# Designing a minibinder against a cytochrome P460 family protein

The starting design is an 86-residue minibinder that lays its first two helices against the target, a cytochrome P460 family protein from an unclassified Cognatiyoonia.

Target sequence: MNLWLVALLGTAFTATLVWAQGLESTDRYGTSFVKYAQVDRTDGTYRRMLTTPDVLDAAQSGQPLPDGTRILMETYYRPGELSTVFHEQKVDGRWEYGSFDGQGDVRLDTRPQASCLSCHSRAAETDFTFTKPALDAALDMGEITLSCDRSGRRPCTLSTYRVSVAD

Starting design: MKSIESQIAAIKRLIAYAKAKAGTGLPSVVLFNQIILADLKKVLKRAEREEGPNSPNAKEVRRLYKEAQKMLKEAEKRVAERAKRN

Predicted complex (target, then binder):
Amino acid sequence: MNLWLVALLGTAFTATLVWAQGLESTDRYGTSFVKYAQVDRTDGTYRRMLTTPDVLDAAQSGQPLPDGTRILMETYYRPGELSTVFHEQKVDGRWEYGSFDGQGDVRLDTRPQASCLSCHSRAAETDFTFTKPALDAALDMGEITLSCDRSGRRPCTLSTYRVSVAD
Amino acid sequence: MKSIESQIAAIKRLIAYAKAKAGTGLPSVVLFNQIILADLKKVLKRAEREEGPNSPNAKEVRRLYKEAQKMLKEAEKRVAERAKRN
């Protein structure tokens, strides 16, 4: 069996597991992305965290994410209005960062990778991915809503994330 | 949908990872323990609804929940201790 046949079979199996867990998916980015977490702030802004089905299947606590991993953060500064989409992609063992507008058509930022990496280095314990703990659990337990107790547009860090209290 | 037993097994793997990292004082361990507690709450509600409040699965999940509460408190303490050193 060649590599293409194995890859196709693996993708189909993972996609079935994602839908069996009831995780939300979208094709708006040219391939299937699955929401594994949402991050809410007290001012009503929020972010939706997405990755691909194969990444959800491969994720393990304490292990780096596989090469080729793509993670998207959809930002909403007003309810229902998608703003900037940030992404990180692991290429040859290193994370590359970028952004584009809510239409997905125009790159908004070509800033030096060093500035993106500087902030993400605070998540080195979770493979430069602040929401990796939620990603690792999502295939088995479904998506989770997190809160961030930072005000305004201040960056959230591993120490500021909380699981949302629901009763 | 995965079975209640499968979800409990998955949570036990998360607990094992959190225990292995408990002494590090890393903020990710606190978040991971919070996720463990949220997941246990979901599974407890499911087990009580589907199998009854005194079912073996509901009892096991309650046991794990008490353990995970202690783990979260310890993780928070270690994060605070690490923050003082820095």

The binder's first helix runs past target Asp140 and Met141 and reaches the loop at Ser61. Its second helix crosses target Pro133 and Val163, with polar links to Glu125 at one end and Asp167 farther along. All structures and outcomes here are computed predictions, and none comes from an experiment.

1. What does Q34K, in the second helix, do to the starting design? The modelled interaction gets weaker. Binder Gln34 lies against target Arg162 and Val163 and hydrogen-bonds to the Val163 backbone. The lysine candidate cannot be placed reliably, so its contacts offer no explanation. The starting design remains the running best.

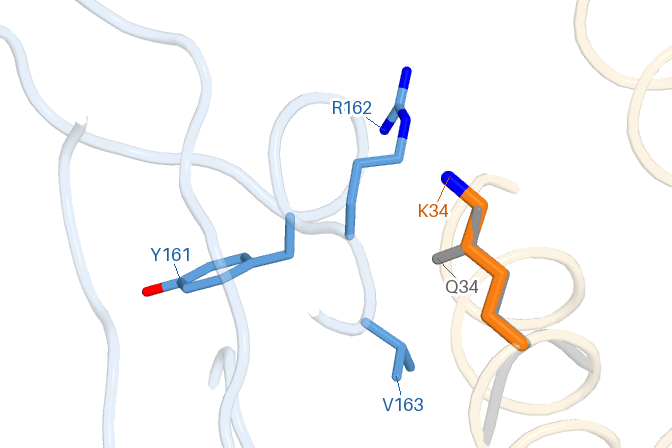
Q34K is overlaid on the earlier design's pose near target Tyr161, Arg162 and Val163, with the old side chain gray, the new one orange and target residues blue. The close-ups each come from a single predicted structure, whose polar contacts are dashed; the text counts only contacts that most of the models share.

2. How does A10V fare in the first helix? Predicted binding is about the same. Valine touches target Asp140 just as alanine does, so the extra bulk finds no new partner. Elsewhere, binder Leu31 leaves target Pro133 and binder Phe32 leaves Ser61. The change is not kept.

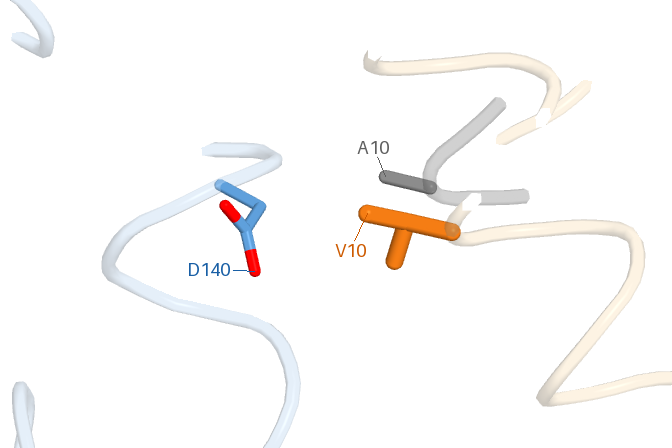
A10V is shown beside target Asp140.

3. What about A10F at the same position? The modelled interface improves. Alanine reaches only target Asp140, whereas the phenylalanine ring also covers Ala137 and Met141. A large hydrophobic side chain seems to span a stretch of target helix that alanine and valine cannot. This candidate becomes the running best.

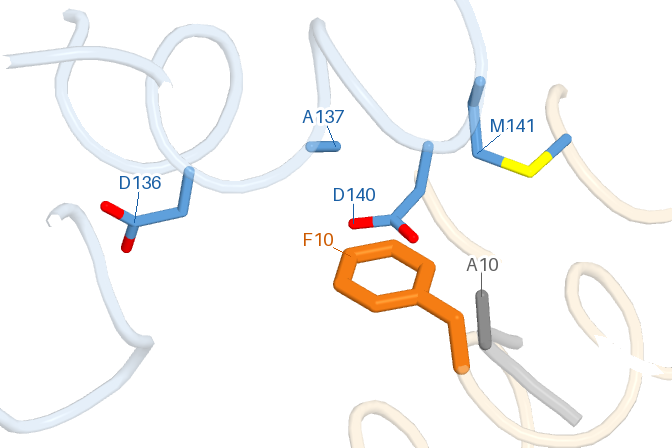
A10F is shown with target Asp136, Ala137, Asp140 and Met141.

4. What follows from M1Q+Y17N+D39L? This candidate is predicted to bind better, and all three changes are carried forward. The binder's first residue only grazes the target in either form. In the first helix, Tyr17 rests against target Ser61 and Gly62, while Asn17 hydrogen-bonds to Ser61. In the second, Leu39 keeps aspartate's contact with target Met141 and adds Ala137, plausibly a better match for that nonpolar patch. The gain comes despite binder Ser28 losing its hydrogen bonding to target Glu125, and this comparison cannot credit any single change.

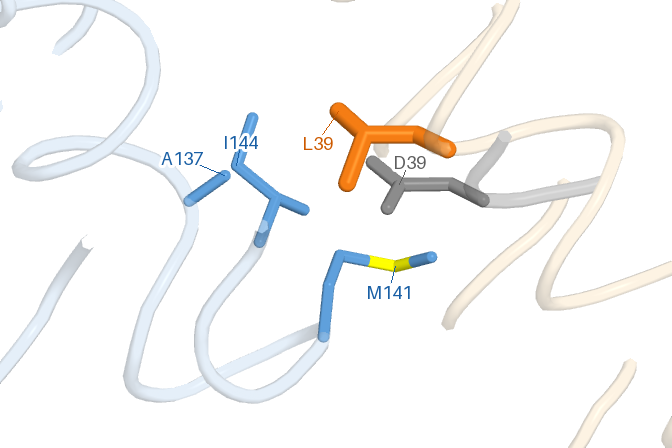
D39L is shown with target Ala137, Met141 and Ile144.

5. Where does L14Y, in the first helix, take the design? The modelled interaction gets stronger. Leucine hardly reaches target Ser61, but tyrosine settles against it and hydrogen-bonds to the backbone of target Pro133. Its longer reach and polar tip probably account for the gain, although binder Ser28 also recovers its backbone hydrogen bond to target Glu125. Tyr14 joins the running best.

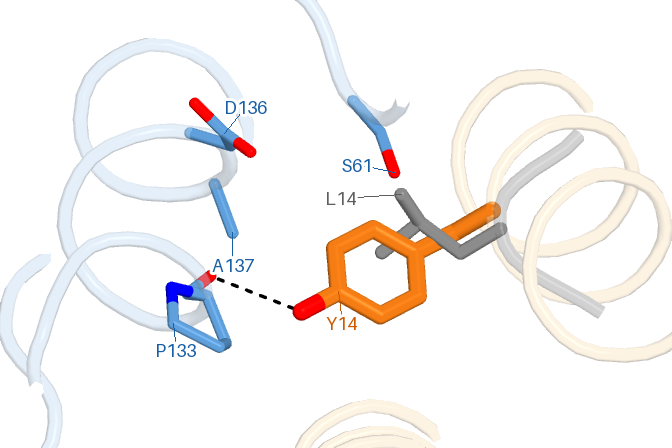
L14Y is shown among target Ser61, Pro133, Asp136 and Ala137.

6. What does Q34K do in the present running best? The modelled interface improves greatly, and the change is kept. Here binder Gln34 merely touches target Val163, without its original hydrogen bond. Lysine retains that contact and bonds to the backbones of target Ser159 and Tyr161, whose carbonyl oxygens suit its charged amine. Binder Pro27 and Val30 also gain contacts with target Thr157 and Ser159, respectively. The contrast with the first candidate suggests that lysine's value depends on the changes adopted in between.

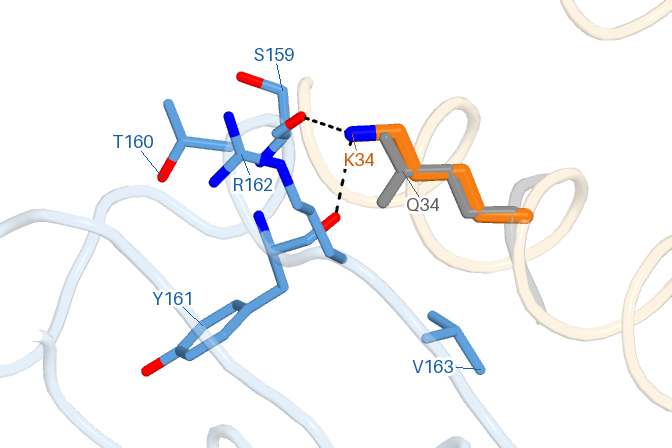
Q34K is shown along the target stretch from Ser159 to Val163.

7. How does the design respond to F10D? It is predicted to bind far worse. The ring's contacts with target Ala137, Asp140 and Met141 give way to a negative charge close to Asp140, and binder Gln7 and Ile11 lose their hold on Met141. Repulsion and lost hydrophobic contact probably both contribute. Phe10 stays.

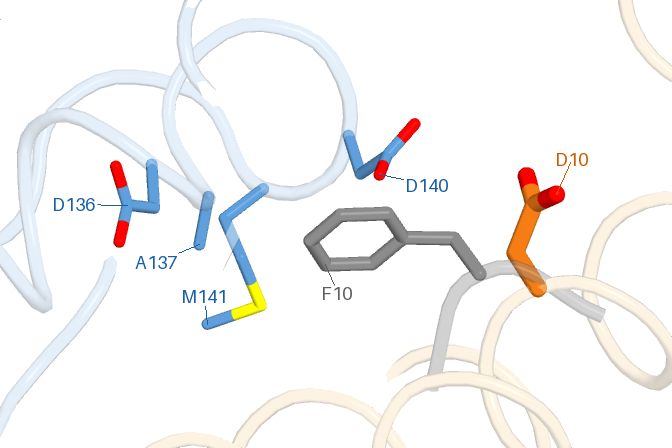
F10D is shown with target Asp136, Ala137, Asp140 and Met141.

8. What is the effect of V30Q, early in the second helix? The modelled interaction is essentially unchanged. Both side chains lean on target Ser159, and the amide finds no hydrogen bond across the interface, which may be why it adds nothing. The running best keeps Val30.

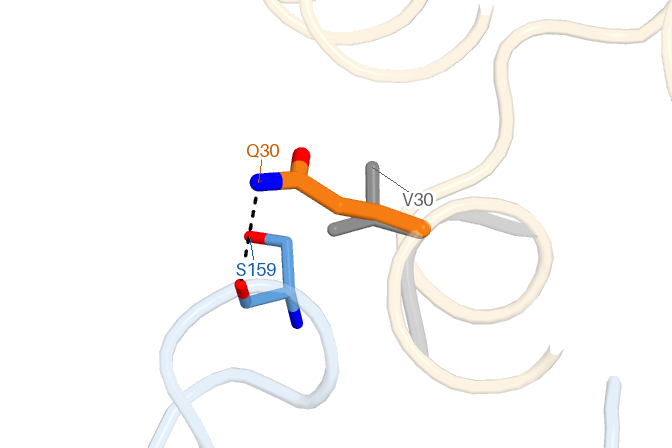
V30Q is shown beside target Ser159.

9. What happens when N17Y restores the starting residue? The modelled interface deteriorates. Asparagine touches target Ser61 and hydrogen-bonds to its backbone, while tyrosine lies over Ser61 and Gly62 without that bond. This exposed loop appears to favor a compact polar partner, which suggests that Y17N contributes to the fourth candidate's gain. Asn17 is retained.

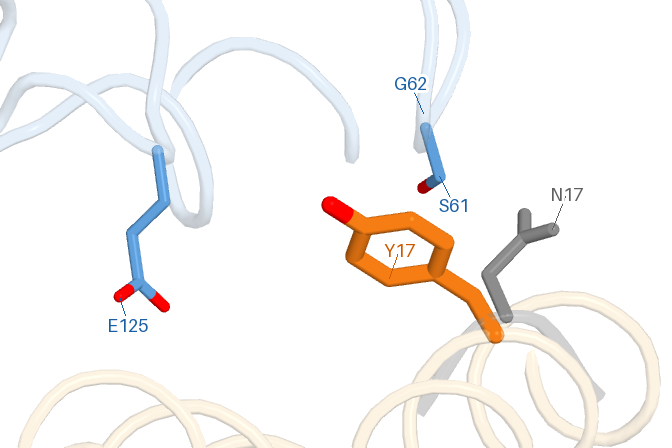
N17Y is shown with target Ser61, Gly62 and Glu125.

10. How does L26I fare in the loop before the second helix? The modelled interaction gets much weaker. Leucine rests on target Glu125, which isoleucine only brushes. Binder Ser28 also loses its backbone hydrogen bond to Glu125, and binder Leu31 leaves target Pro133. Branching nearer the backbone may disturb how the loop sits, though these losses explain the size of the drop only in part. Leu26 stays.

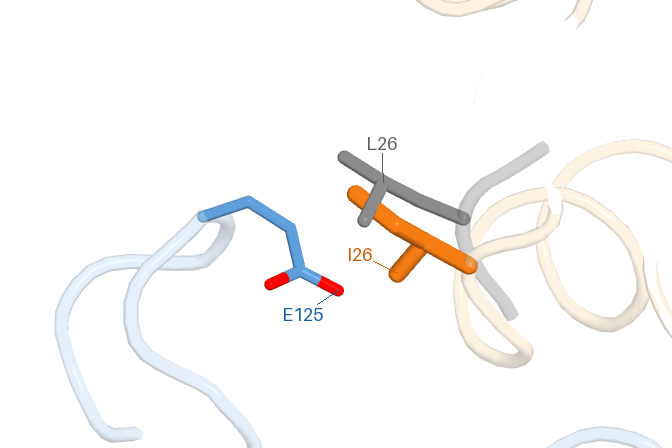
L26I is shown beside target Glu125.

11. What comes of L39Y? The candidate is predicted to bind worse and is set aside. Leucine now touches only target Met141, whereas tyrosine also reaches Ala137, Ile144 and Val165. Yet earlier in the same helix, binder Ser28 loses its backbone bond to target Glu125, and binder Leu31 and Phe32 part from target Pro133 and Thr126. The bulky ring may gain local contact at the expense of the whole helix's fit.

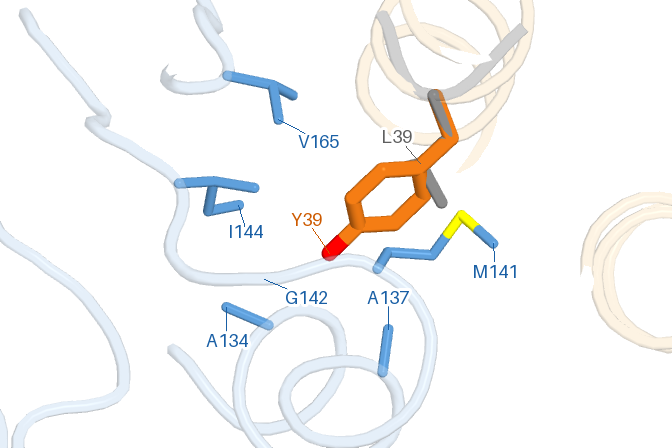
L39Y is shown among target residues including Ala137, Met141, Ile144 and Val165.

12. And L39E? The modelled interface deteriorates, so Leu39 remains. Glutamate still touches target Met141, but binder Gln7 loses its links to target Asp140 and Met141, and binder Phe10 leaves Ala137. A carboxylate is probably a poor match for a nonpolar patch with an acidic neighbor.

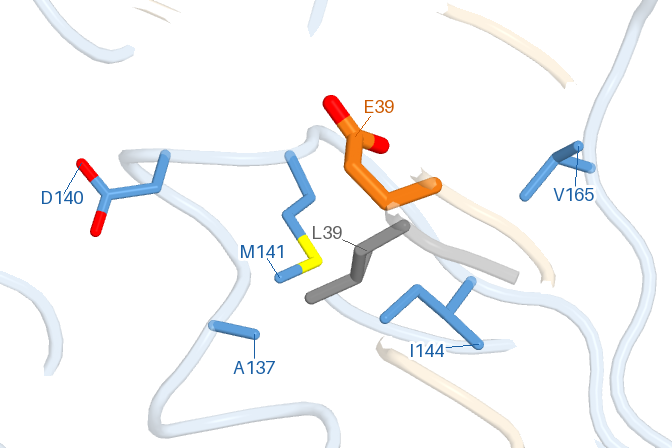
L39E is shown with target Ala137, Asp140, Met141, Ile144 and Val165.

13. What does Q7L do in the first helix? The modelled interaction gets weaker. Leucine preserves the contact with target Met141 but cannot make glutamine's hydrogen bond to the Asp140 backbone, and binder Ile11 slips off Met141. The amide probably helps hold this helix in position, and Gln7 is kept.

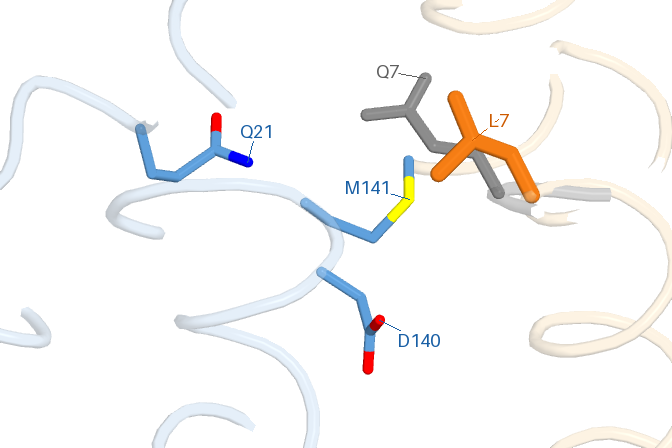
Q7L is shown with target Gln21, Asp140 and Met141.

14. How does F32N, in the second helix, compare with the running best? It is predicted to bind about equally well. Phenylalanine lies against target Thr126 and Pro133, while asparagine scarcely reaches Pro133. Those ring contacts apparently contribute little overall. The change is not adopted.

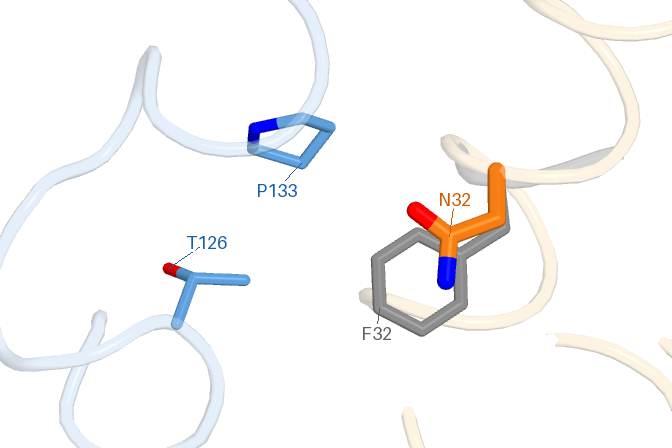
F32N is shown with target Thr126 and Pro133.

15. What results from L39I? The modelled interface holds about steady. Isoleucine meets target Met141 as leucine does, and binder Phe10 picks up a contact with target Asp136. Together with the tyrosine and glutamate results, this suggests a preference for a medium-sized aliphatic side chain. The running best keeps leucine.

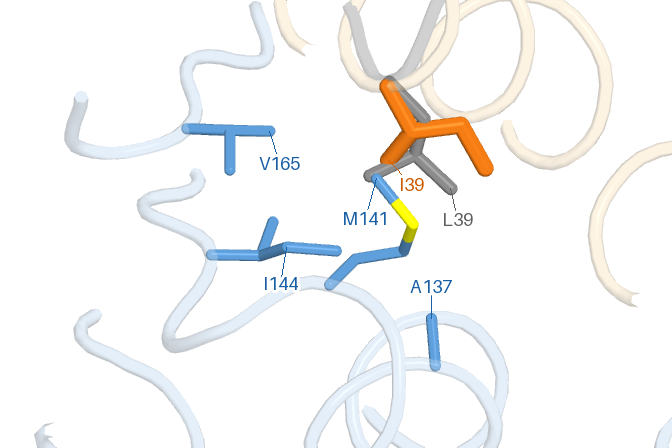
L39I is shown with target Ala137, Met141, Ile144 and Val165.

16. What difference does N17D make? This candidate is predicted to bind worse. Aspartate trades asparagine's bond to the target Ser61 backbone for hydrogen bonds to the Ser61 side chain and the Gly62 backbone. Meanwhile, binder Pro27 and Leu31 leave target Thr157 and Pro133, and binder Ser28 loses its backbone bond to Glu125. Like tyrosine, aspartate lacks the bond to the Ser61 backbone, which may be the one that matters. Asn17 stays.

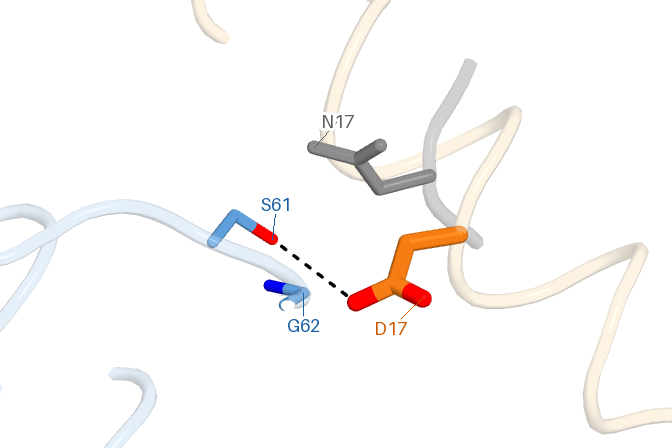
N17D is shown with target Ser61 and Gly62.

17. How does L26S+S28T+A38G turn out? The modelled interaction gets weaker, and none of these changes is kept. Binder Ser26 replaces leucine's nonpolar contact with target Glu125 by a hydrogen bond. Binder Thr28 keeps serine's side-chain bond to Glu125 but loses the backbone one. Farther along the second helix, Ala38 nestles against target Val163 and Val165, while glycine only skims Val165 and may loosen the helix. Any of these could contribute, and their effects cannot be separated.

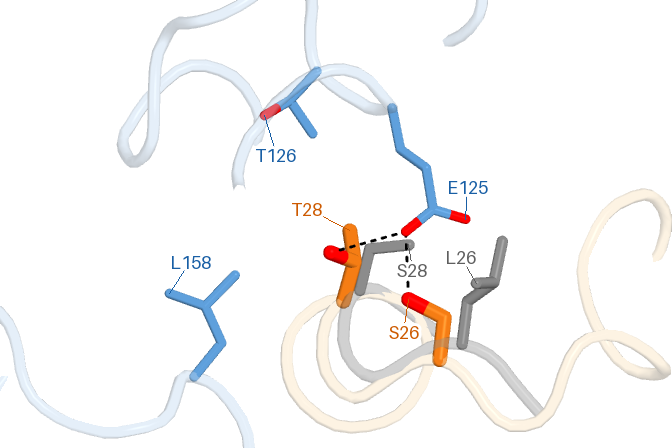
L26S+S28T is shown with target Glu125, Thr126 and Leu158.

The best design overall is the sixth candidate, which carries M1Q+A10F+L14Y+Y17N+Q34K+D39L. It is predicted to bind far better than the starting design, and its interface is modelled with confidence.

Final design: QKSIESQIAFIKRYIANAKAKAGTGLPSVVLFNKIILALLKKVLKRAEREEGPNSPNAKEVRRLYKEAQKMLKEAEKRVAERAKRN

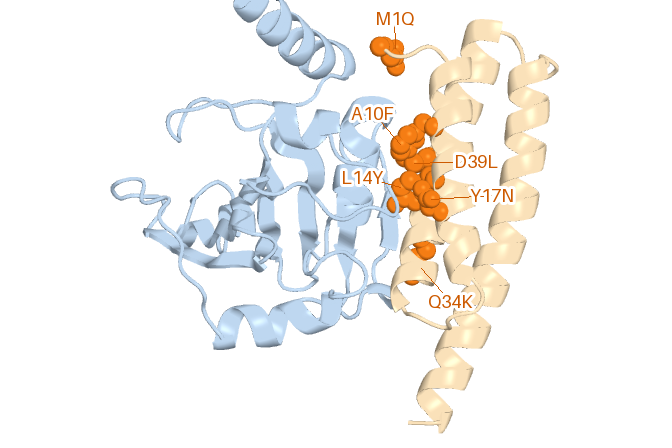
The whole final complex is shown with the target pale blue, the binder pale orange and the side chains that differ from the start as orange spheres.

On the binder's first helix, the predictions favor a large hydrophobic ring at position 10, over target Ala137, Asp140 and Met141. Around it they favor side chains that hydrogen-bond to the target backbone: Gln7 to Asp140, Tyr14 to Pro133 and Asn17 to Ser61. In the binder's loop they favor Leu26 against target Glu125, with binder Ser28 bonding alongside. On the second helix they favor leucine or isoleucine at position 39 beside target Met141 and, once the other adopted changes are present, Lys34 reaching the backbone of target Ser159 and Tyr161. Binder positions 30 and 32 tolerate the polar replacements tried.

The predictions argue against acidic residues at binder positions 10, 17 and 39, tyrosine at 17 or 39, leucine at 7 and isoleucine at 26. They also caution against adding contacts at one position while the rest of the interface loosens.